The surface that this binder covered on ADP-ribose pyrophosphatase from Candidatus Nealsonbacteria was mostly helical: a hydrophobic patch of valine, leucine and isoleucine, bordered by charged side chains and a short loop. A 71-residue minibinder laid its first helix across that patch.

The target sequence: MPNQYKNQIEVTIRAVICKDDEILVCKYREKDYCFFPGGHLEFGEKADEALIREMKEEAGLELTNCNFIGALENFFIEDDEDHHEIILAFEGSVYDGKLESLEDHLDFFWKDTNELVKGNILPLALSRAIIKWLEDKKPFWESQIN

The starting binder: MSELQFKIEVVYMIVQGHTNEEIAEALRENGASDDEIRKVTTDLINHVEPPSEQQKYIKARLIDLKKYMGS

Predicted complex (target, then binder):
């Protein structure tokens, strides 16, 4: 019998929101790492609309634009489960950088973009791709598999 | 590659399990001098953050890379 793996590919949307020399990141209070804001794409929802909704719901931010900048194929193990994730990354802008932490235990921060190199803003492959994109503005496709 | 790109590349390759030789050669292939690789490595070591297990590993590997580069 051939091996059968029950695999579900997750599609997430992630925001690259820059203001001056800072980038928006978030963190669950009990965790020791940050990540990029966003969430899972819901069935039937356009990806840009999902990101606009998530930013308003989670951080009280009104995006003035939302443009696709790249995708990342990511495979990782969390809580003894394999995850295969396609991240759709979008740039966005805001008029006002005032933050409201509207989800319990989730905090938002503006961090200097130089802090992306500290290794605690995950996934690291996305941080790497974002640094490159900030400098060349070329849409990216990256894979963490293999 | 800019200095910031060299920095994230070193950190990324460490997390991916690359050897010091592989890291140094990758940076050289992208135009870094050995002095630039030493500077980037030292700057990263001096970045102080509350440690996670991953950050502890990264820091240990940066110290090892610094020794490999002869500084």
């Amino acid at each position: 019998m051939p091996n059968q793996y029950k695999n579900q590919i997750e599609v997430t949307i992630r925001a690259v929101i820059c203001k001056d020399d800072e980038i928006l990141v978030c963190k669950y209070r009990e965790k020791d790492y940050c990540f990029f804001p966003g969430g899972h794409l819901e069935f039937g929802e356009k990806a840009d609309e999902a990101l606009i909704r998530e930013m308003k719901e989670e951080a009280g931010l009104e995006l003035t634009n939302c443009n696709f900048i790249g995708a990342l194929e990511n495979f990782f193990i969390e809580d003894d489960e394999d995850h295969h994730e396609i991240i759709l990354a979008f740039e966005g802008s805001v008029y006002d950088g005032k933050l409201e932490s509207l989800e319990d235990h989730l905090d938002f921060f503006w961090k200097d973009t130089n802090e992306l190199v500290k290794g605690n803003i995950l996934p690291l492959a996305l941080s790497r791709a974002i640094i490159k994109w900030l400098e060349d503005k070329k849409p990216f496709w990256e894979s963490q598999i293999n | 590659m800019s200095e910031l790109q060299f920095k994230i590349e070193v950190v990324y390759m460490i997390v991916q399990g690359h050897t010091n030789e592989e890291i140094a050669e990758a940076l050289r292939e992208n135009g870094a001098s050995d002095d630039e690789i030493r500077k980037v490595t030292t700057d990263l070591i001096n970045h102080v953050e509350p440690p996670s297990e991953q950050q502890k590993y990264i820091k240990a590997r940066l110290i090892d890379l610094k020794k490999y580069m002869g500084s």

The binder's Leu4, Ile8 and Tyr12 covered the target's Val117, Leu124 and Ile131, while its Glu9 paired with target Arg128. Each variant was made from the best design so far, which we will call the baseline, and every edit was in the binder. All the structures, and every gain, loss or tie, were computational estimates rather than measurements.

## Positions 15 and 16

Changing valine 15 to asparagine and glutamine 16 to asparagine left predicted binding essentially unchanged. Asn15 still rested on target Leu124, and position 16 still only grazed target Gln144, although binder Ile8 lost touch with Leu124. This end of the helix seemed to tolerate small polar residues. Neither edit was kept.

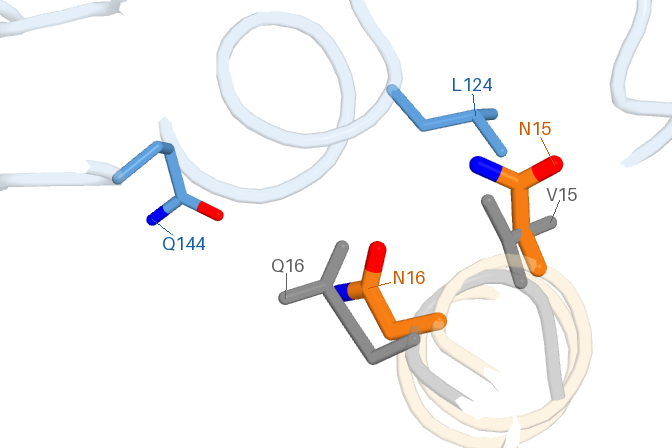
Valine 15 and glutamine 16 to asparagine near target Leu124 and Gln144, with old side chains gray, new ones orange and target residues blue. Throughout, dashed lines are the polar contacts of just the one model drawn; the text goes by what most predictions agree on, which may be fewer bonds.

## Position 8

Isoleucine 8 to methionine performed about as well as the baseline in silico. The longer, unbranched chain kept the contacts with target Val117, Leu124, Arg128 and Ile131 and also reached Ser127. That extra reach brought no clear benefit, and the baseline stayed.

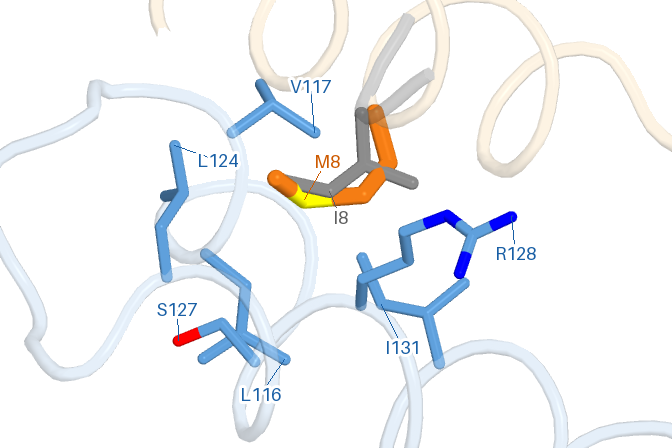
Isoleucine 8 to methionine among target Val117, Leu124, Ser127, Arg128 and Ile131.

## Position 4

With leucine 4 to tyrosine, predicted binding was weaker. Leucine had lain against target Asn114, Val117 and Ile131; tyrosine hydrogen-bonded to Asn114 but left both hydrophobic partners. Binder Gln55 also lost target Asn120. The new hydrogen bond probably could not repay the lost packing.

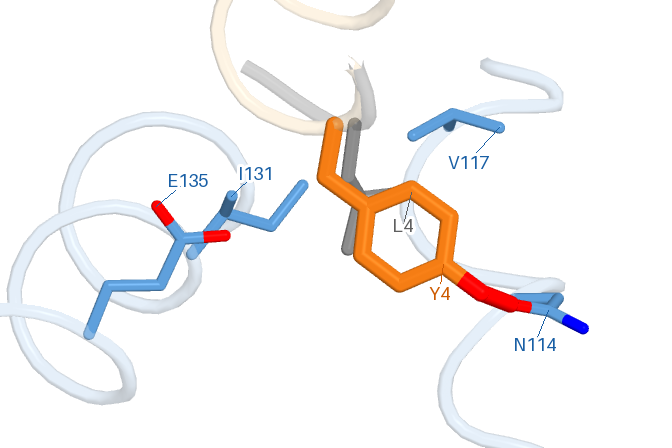
Leucine 4 to tyrosine beside target Asn114, Val117 and Ile131.

## Positions 2 and 12

Serine 2 to histidine with tyrosine 12 to histidine was strongly disfavored by the calculation. Ser2 had hydrogen-bonded to target Glu135, and Tyr12 had covered target Leu124, Ala125, Arg128 and Gln144. A smaller, more polar ring may have covered that surface poorly, but the variant could not be placed reliably.

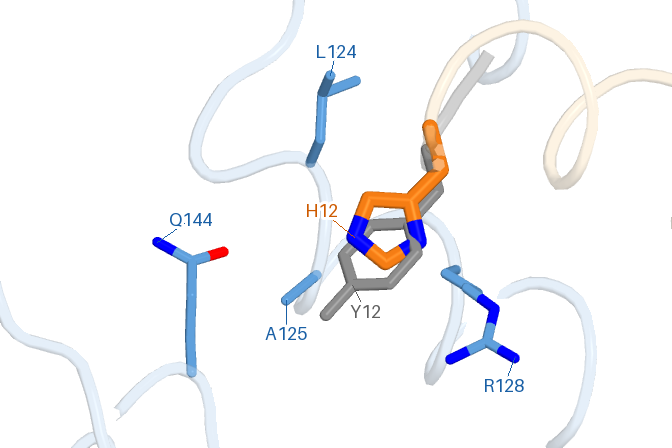
Tyrosine 12 to histidine with target Leu124, Ala125, Arg128 and Gln144.

## Positions 9 and 51

Glutamate 9 to lysine plus proline 51 to alanine greatly reduced predicted binding. No trustworthy arrangement of the complex emerged. Pro51 had merely brushed target Asp32, whereas Glu9 had formed a salt bridge with target Arg128, so charge repulsion was a plausible cause, though not an isolated one.

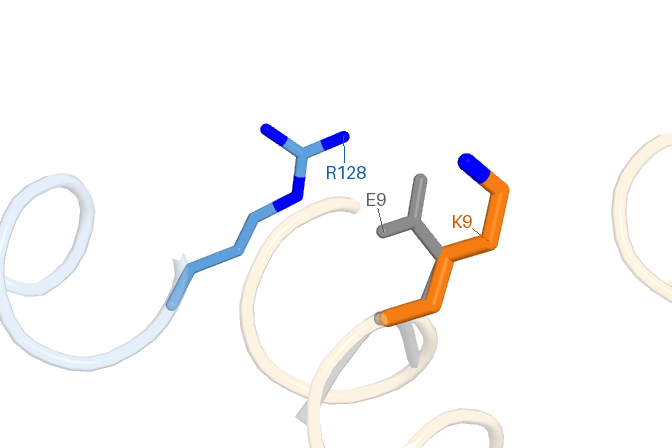
Glutamate 9 to lysine near target Arg128, overlaid on the earlier design's pose.

## Positions 12 and 16

A variant combining tyrosine 12 to valine and glutamine 16 to asparagine underperformed in silico. Valine still touched target Leu124 and Arg128 but gave up Ala125 and Gln144, including the hydrogen bond to the latter. Binder Ile8 and Val11 lost Leu124, while Asn16 remained peripheral. Thinner coverage of the patch was the likely cost.

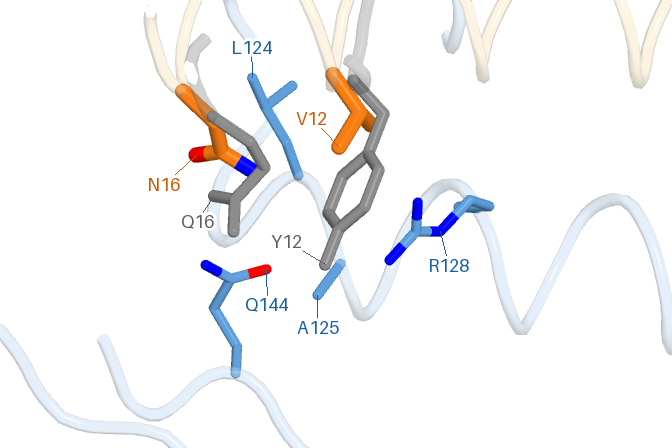
Tyrosine 12 to valine and glutamine 16 to asparagine, facing target Leu124, Ala125, Arg128 and Gln144.

## Positions 5 and 8

Together, glutamine 5 to arginine and isoleucine 8 to methionine improved predicted binding. Glutamine's hydrogen bond to target Glu135 became a salt bridge, and the long arginine chain also lay along target Ile131 and Lys132. Met8 again reached target Ser127. Since methionine alone had been neutral, arginine probably supplied the gain, perhaps with its help. Both edits entered the baseline.

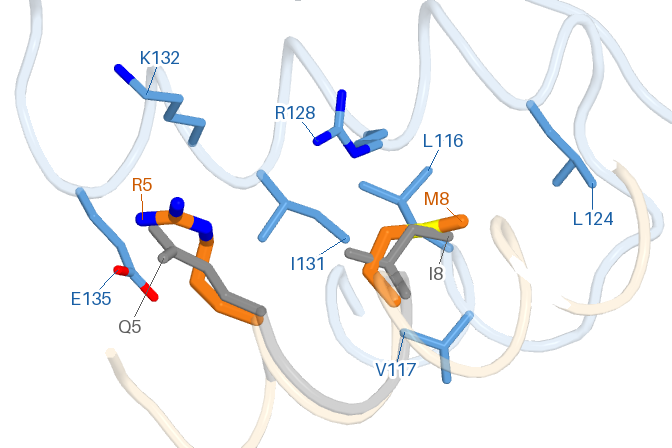
Glutamine 5 to arginine and isoleucine 8 to methionine, with target Val117, Arg128, Ile131, Lys132 and Glu135.

## Positions 4 and 55

Leucine 4 to phenylalanine with glutamine 55 to glutamate was predicted to destabilize the complex severely. The ring added target Thr113 and Leu116, but binder Arg5 lost target Ile131 and its salt bridge to Glu135. Glu55, lacking glutamine's amide donor, lost a hydrogen bond to the backbone of target Lys118. Either disruption could have outweighed the added packing.

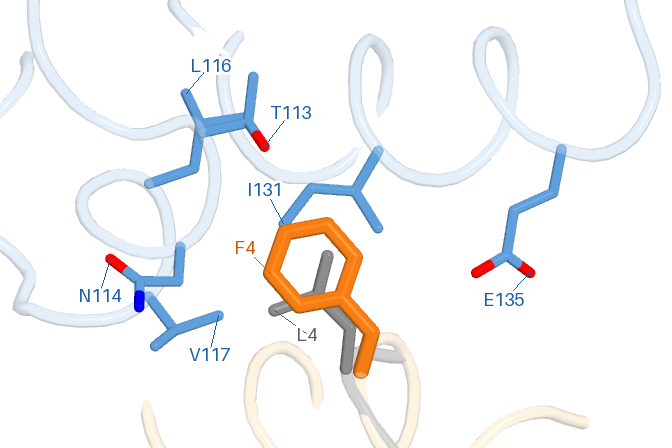
Leucine 4 to phenylalanine among target Thr113, Leu116, Val117, Ile131 and Glu135.

## Positions 9 and 54

After glutamate 9 to alanine and glutamine 54 to methionine, predicted binding was much weaker. The binder's placement was uncertain, but alanine could not pair with target Arg128, and methionine was ill suited to replace Gln54's hydrogen bond to the backbone of target Gly119. Both losses may have mattered.

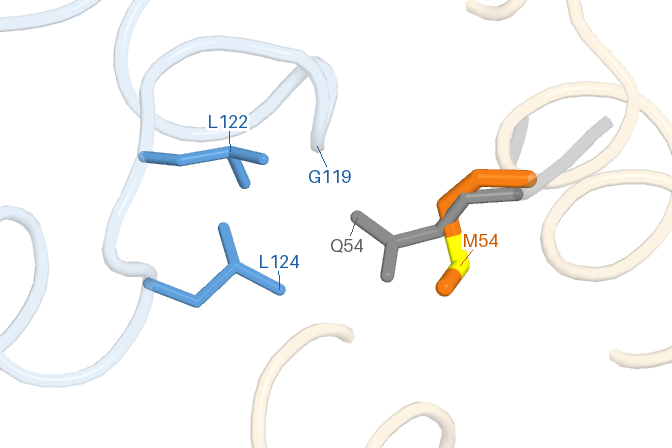
Glutamine 54 to methionine near target Gly119, Leu122 and Leu124, overlaid on the earlier design's pose.

## Positions 9 and 44

Glutamate 9 to tyrosine with leucine 44 to alanine underperformed badly in silico. The edits removed the charge facing target Arg128 and shortened a side chain that had touched target Val117. Without a dependable model of the complex, either explanation remained an inference.

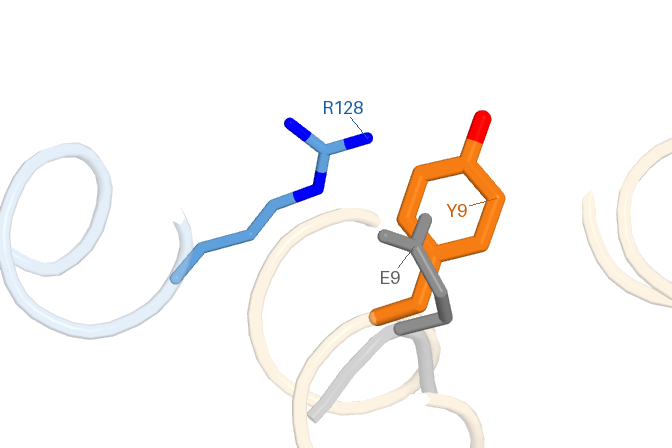
Glutamate 9 to tyrosine beside target Arg128.

## Position 8 again

Methionine 8 to leucine sharply reduced predicted binding. Leucine kept target Ser127, Arg128 and Ile131 but traded Val117 and Leu124 for Leu116. Binder Leu4, Ser52 and Gln54 also lost contacts. Both side chains were hydrophobic and similar in size, so shape seemed to be what counted.

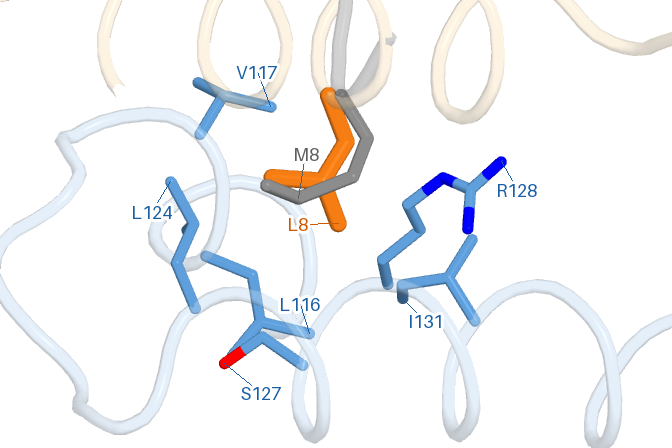
Methionine 8 to leucine among target Leu116, Val117, Leu124 and Ile131.

## Positions 44 and 54

Leucine 44 to histidine plus glutamine 54 to lysine was disfavored by the calculation. Histidine still met target Val117, though with a more polar surface, and lysine lost the backbone hydrogen bond to target Gly119. The cost could have come from either site.

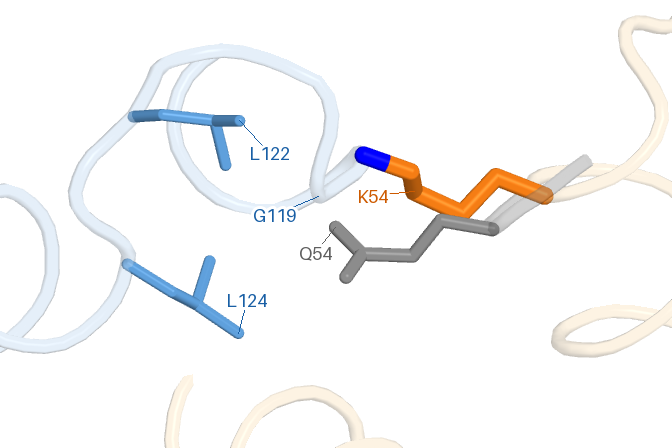
Glutamine 54 to lysine near target Gly119, Leu122 and Leu124.

## Positions 12 and 58

With tyrosine 12 to glutamine and isoleucine 58 to leucine, predicted binding was far weaker. No convincing bound structure was found. Ile58 had only skimmed target Gly119, so suspicion fell on removing the ring from target Leu124, Ala125 and Arg128, although the edits were not separated.

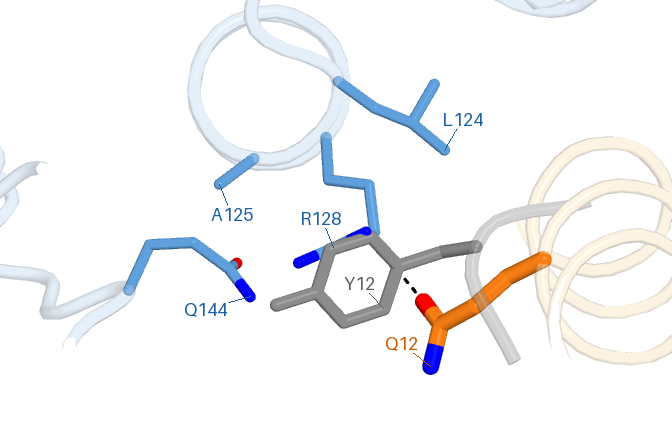
Tyrosine 12 to glutamine facing target Leu124, Ala125, Arg128 and Gln144.

## Positions 8 and 58

Methionine 8 to phenylalanine and isoleucine 58 to lysine were together predicted to destabilize the complex greatly. Like leucine, phenylalanine exchanged target Val117 and Leu124 for Leu116, and binder Gln54 again lost its hydrogen bond. Binder Lys58 and Glu49 gained polar contacts with target Lys118, apparently too little to compensate.

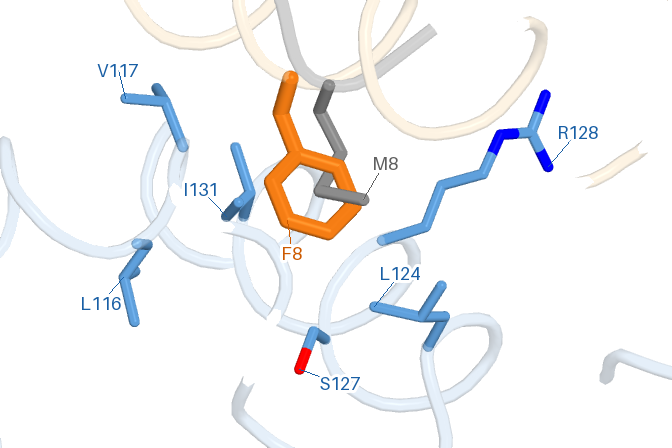
Methionine 8 to phenylalanine among target Leu116, Val117, Leu124 and Ile131.

## Position 5

Arginine 5 to leucine reduced predicted binding. Leucine preserved the packing against target Ile131, Lys132 and Glu135 but could not form the salt bridge, and binder Glu9 no longer packed against target Arg128. This single edit suggested that arginine's charge mattered beyond its bulk.

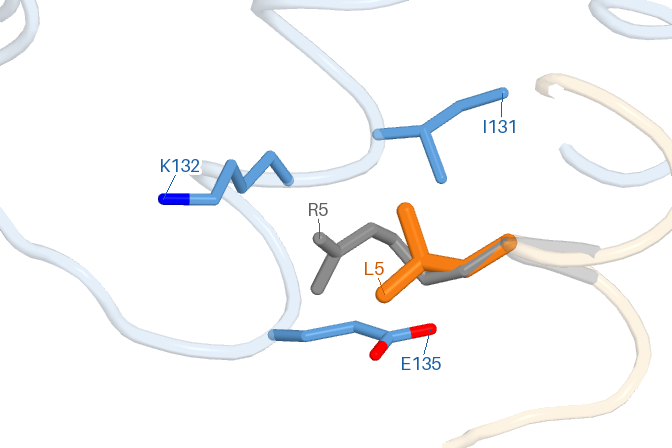
Arginine 5 to leucine beside target Ile131, Lys132 and Glu135.

## Positions 2 and 12 again

Serine 2 to glutamine with tyrosine 12 to phenylalanine underperformed in silico. Phenylalanine kept the ring's contacts and added target Gln144, while Gln2 lost serine's hydrogen bond to target Glu135. That loss was a possible cause, but the missing tyrosine hydroxyl could not be ruled out.

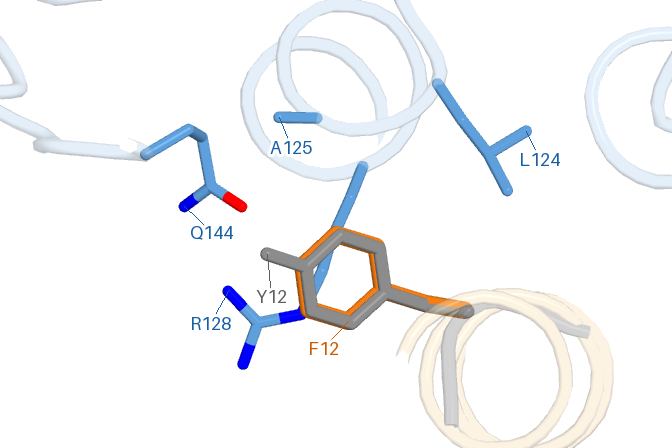
Tyrosine 12 to phenylalanine with target Leu124, Ala125, Arg128 and Gln144.

## Positions 9 and 52

Glutamate 9 to aspartate with serine 52 to threonine made predicted binding much stronger. The shorter acid kept the salt bridge to target Arg128 without packing against it, and threonine touched target Asp32 as serine had. Aspartate may have had less flexibility to lose, but the contacts neither explained so large a gain nor assigned it to one edit. Both were carried forward.

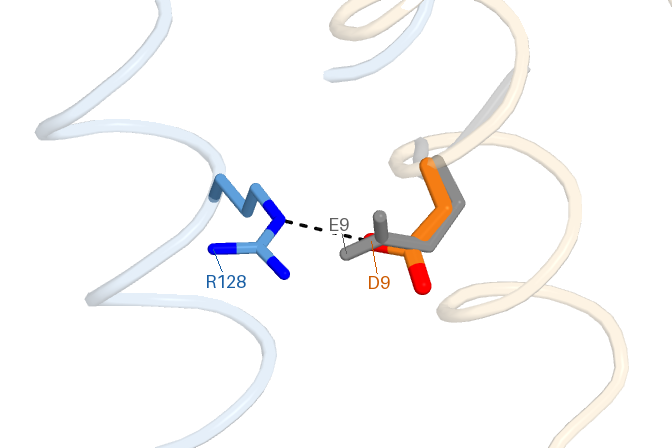
Glutamate 9 to aspartate beside target Arg128.

## Position 51

Proline 51 to glutamine outperformed the baseline in silico and was kept. Neither residue made a lasting contact with the target, and binder Val48 lost target Lys118, so the contacts offered no explanation. Removing proline's backbone constraint may have let the loop settle differently.

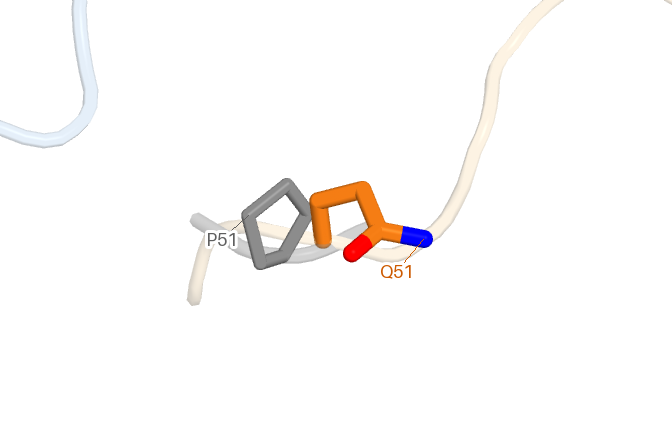
Proline 51 to glutamine, with no target residue near enough to draw.

## Positions 44 and 58

Leucine 44 to isoleucine plus isoleucine 58 to threonine was heavily disfavored by the calculation. Ile44 no longer reached target Val117, Thr58 lost its predecessor's faint contact with target Lys118 and Gly119, and binder Gln54 lost its hydrogen bond. Together, the edits may have loosened this side of the interface.

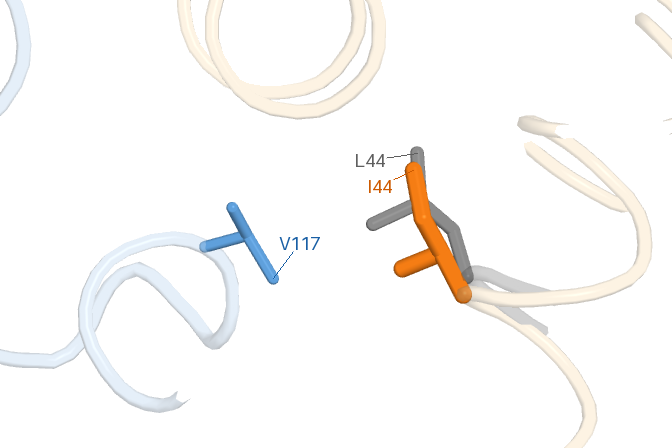
Leucine 44 to isoleucine near target Val117.

## The design and its target

The best design carried Arg5, Met8, Asp9, Gln51 and Thr52. It far outperformed the starting binder in silico, with a confidently modelled interface.

Its sequence: MSELRFKMDVVYMIVQGHTNEEIAEALRENGASDDEIRKVTTDLINHVEPQTEQQKYIKARLIDLKKYMGS

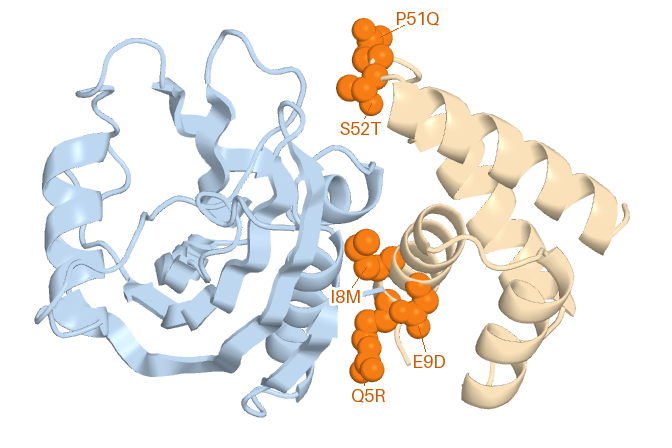
The final complex, with the target pale blue, the binder pale orange and side chains that differ from the start as orange spheres.

The predictions favored a binder whose first helix fitted the target's hydrophobic patch closely: leucine at 4, methionine or isoleucine at 8, and tyrosine at 12. Around that core they favored complementary charges, with arginine at 5 facing target Glu135 and an acid at 9 facing target Arg128, best as aspartate alongside binder Thr52. They also preferred glutamine to proline at 51.

Support in the models came from binder Leu44 against target Val117, and from hydrogen bonds linking binder Ser2 to target Glu135 and binder Gln54 and Gln55 to the target's backbone, though these positions were only edited alongside others.

The calculations argued against losing either salt bridge, putting rings at 4 or 8 or leucine at 8, and shrinking residue 12. Added contacts did not make up for displaced ones in those ring variants, and even similar side chains were not safely interchangeable.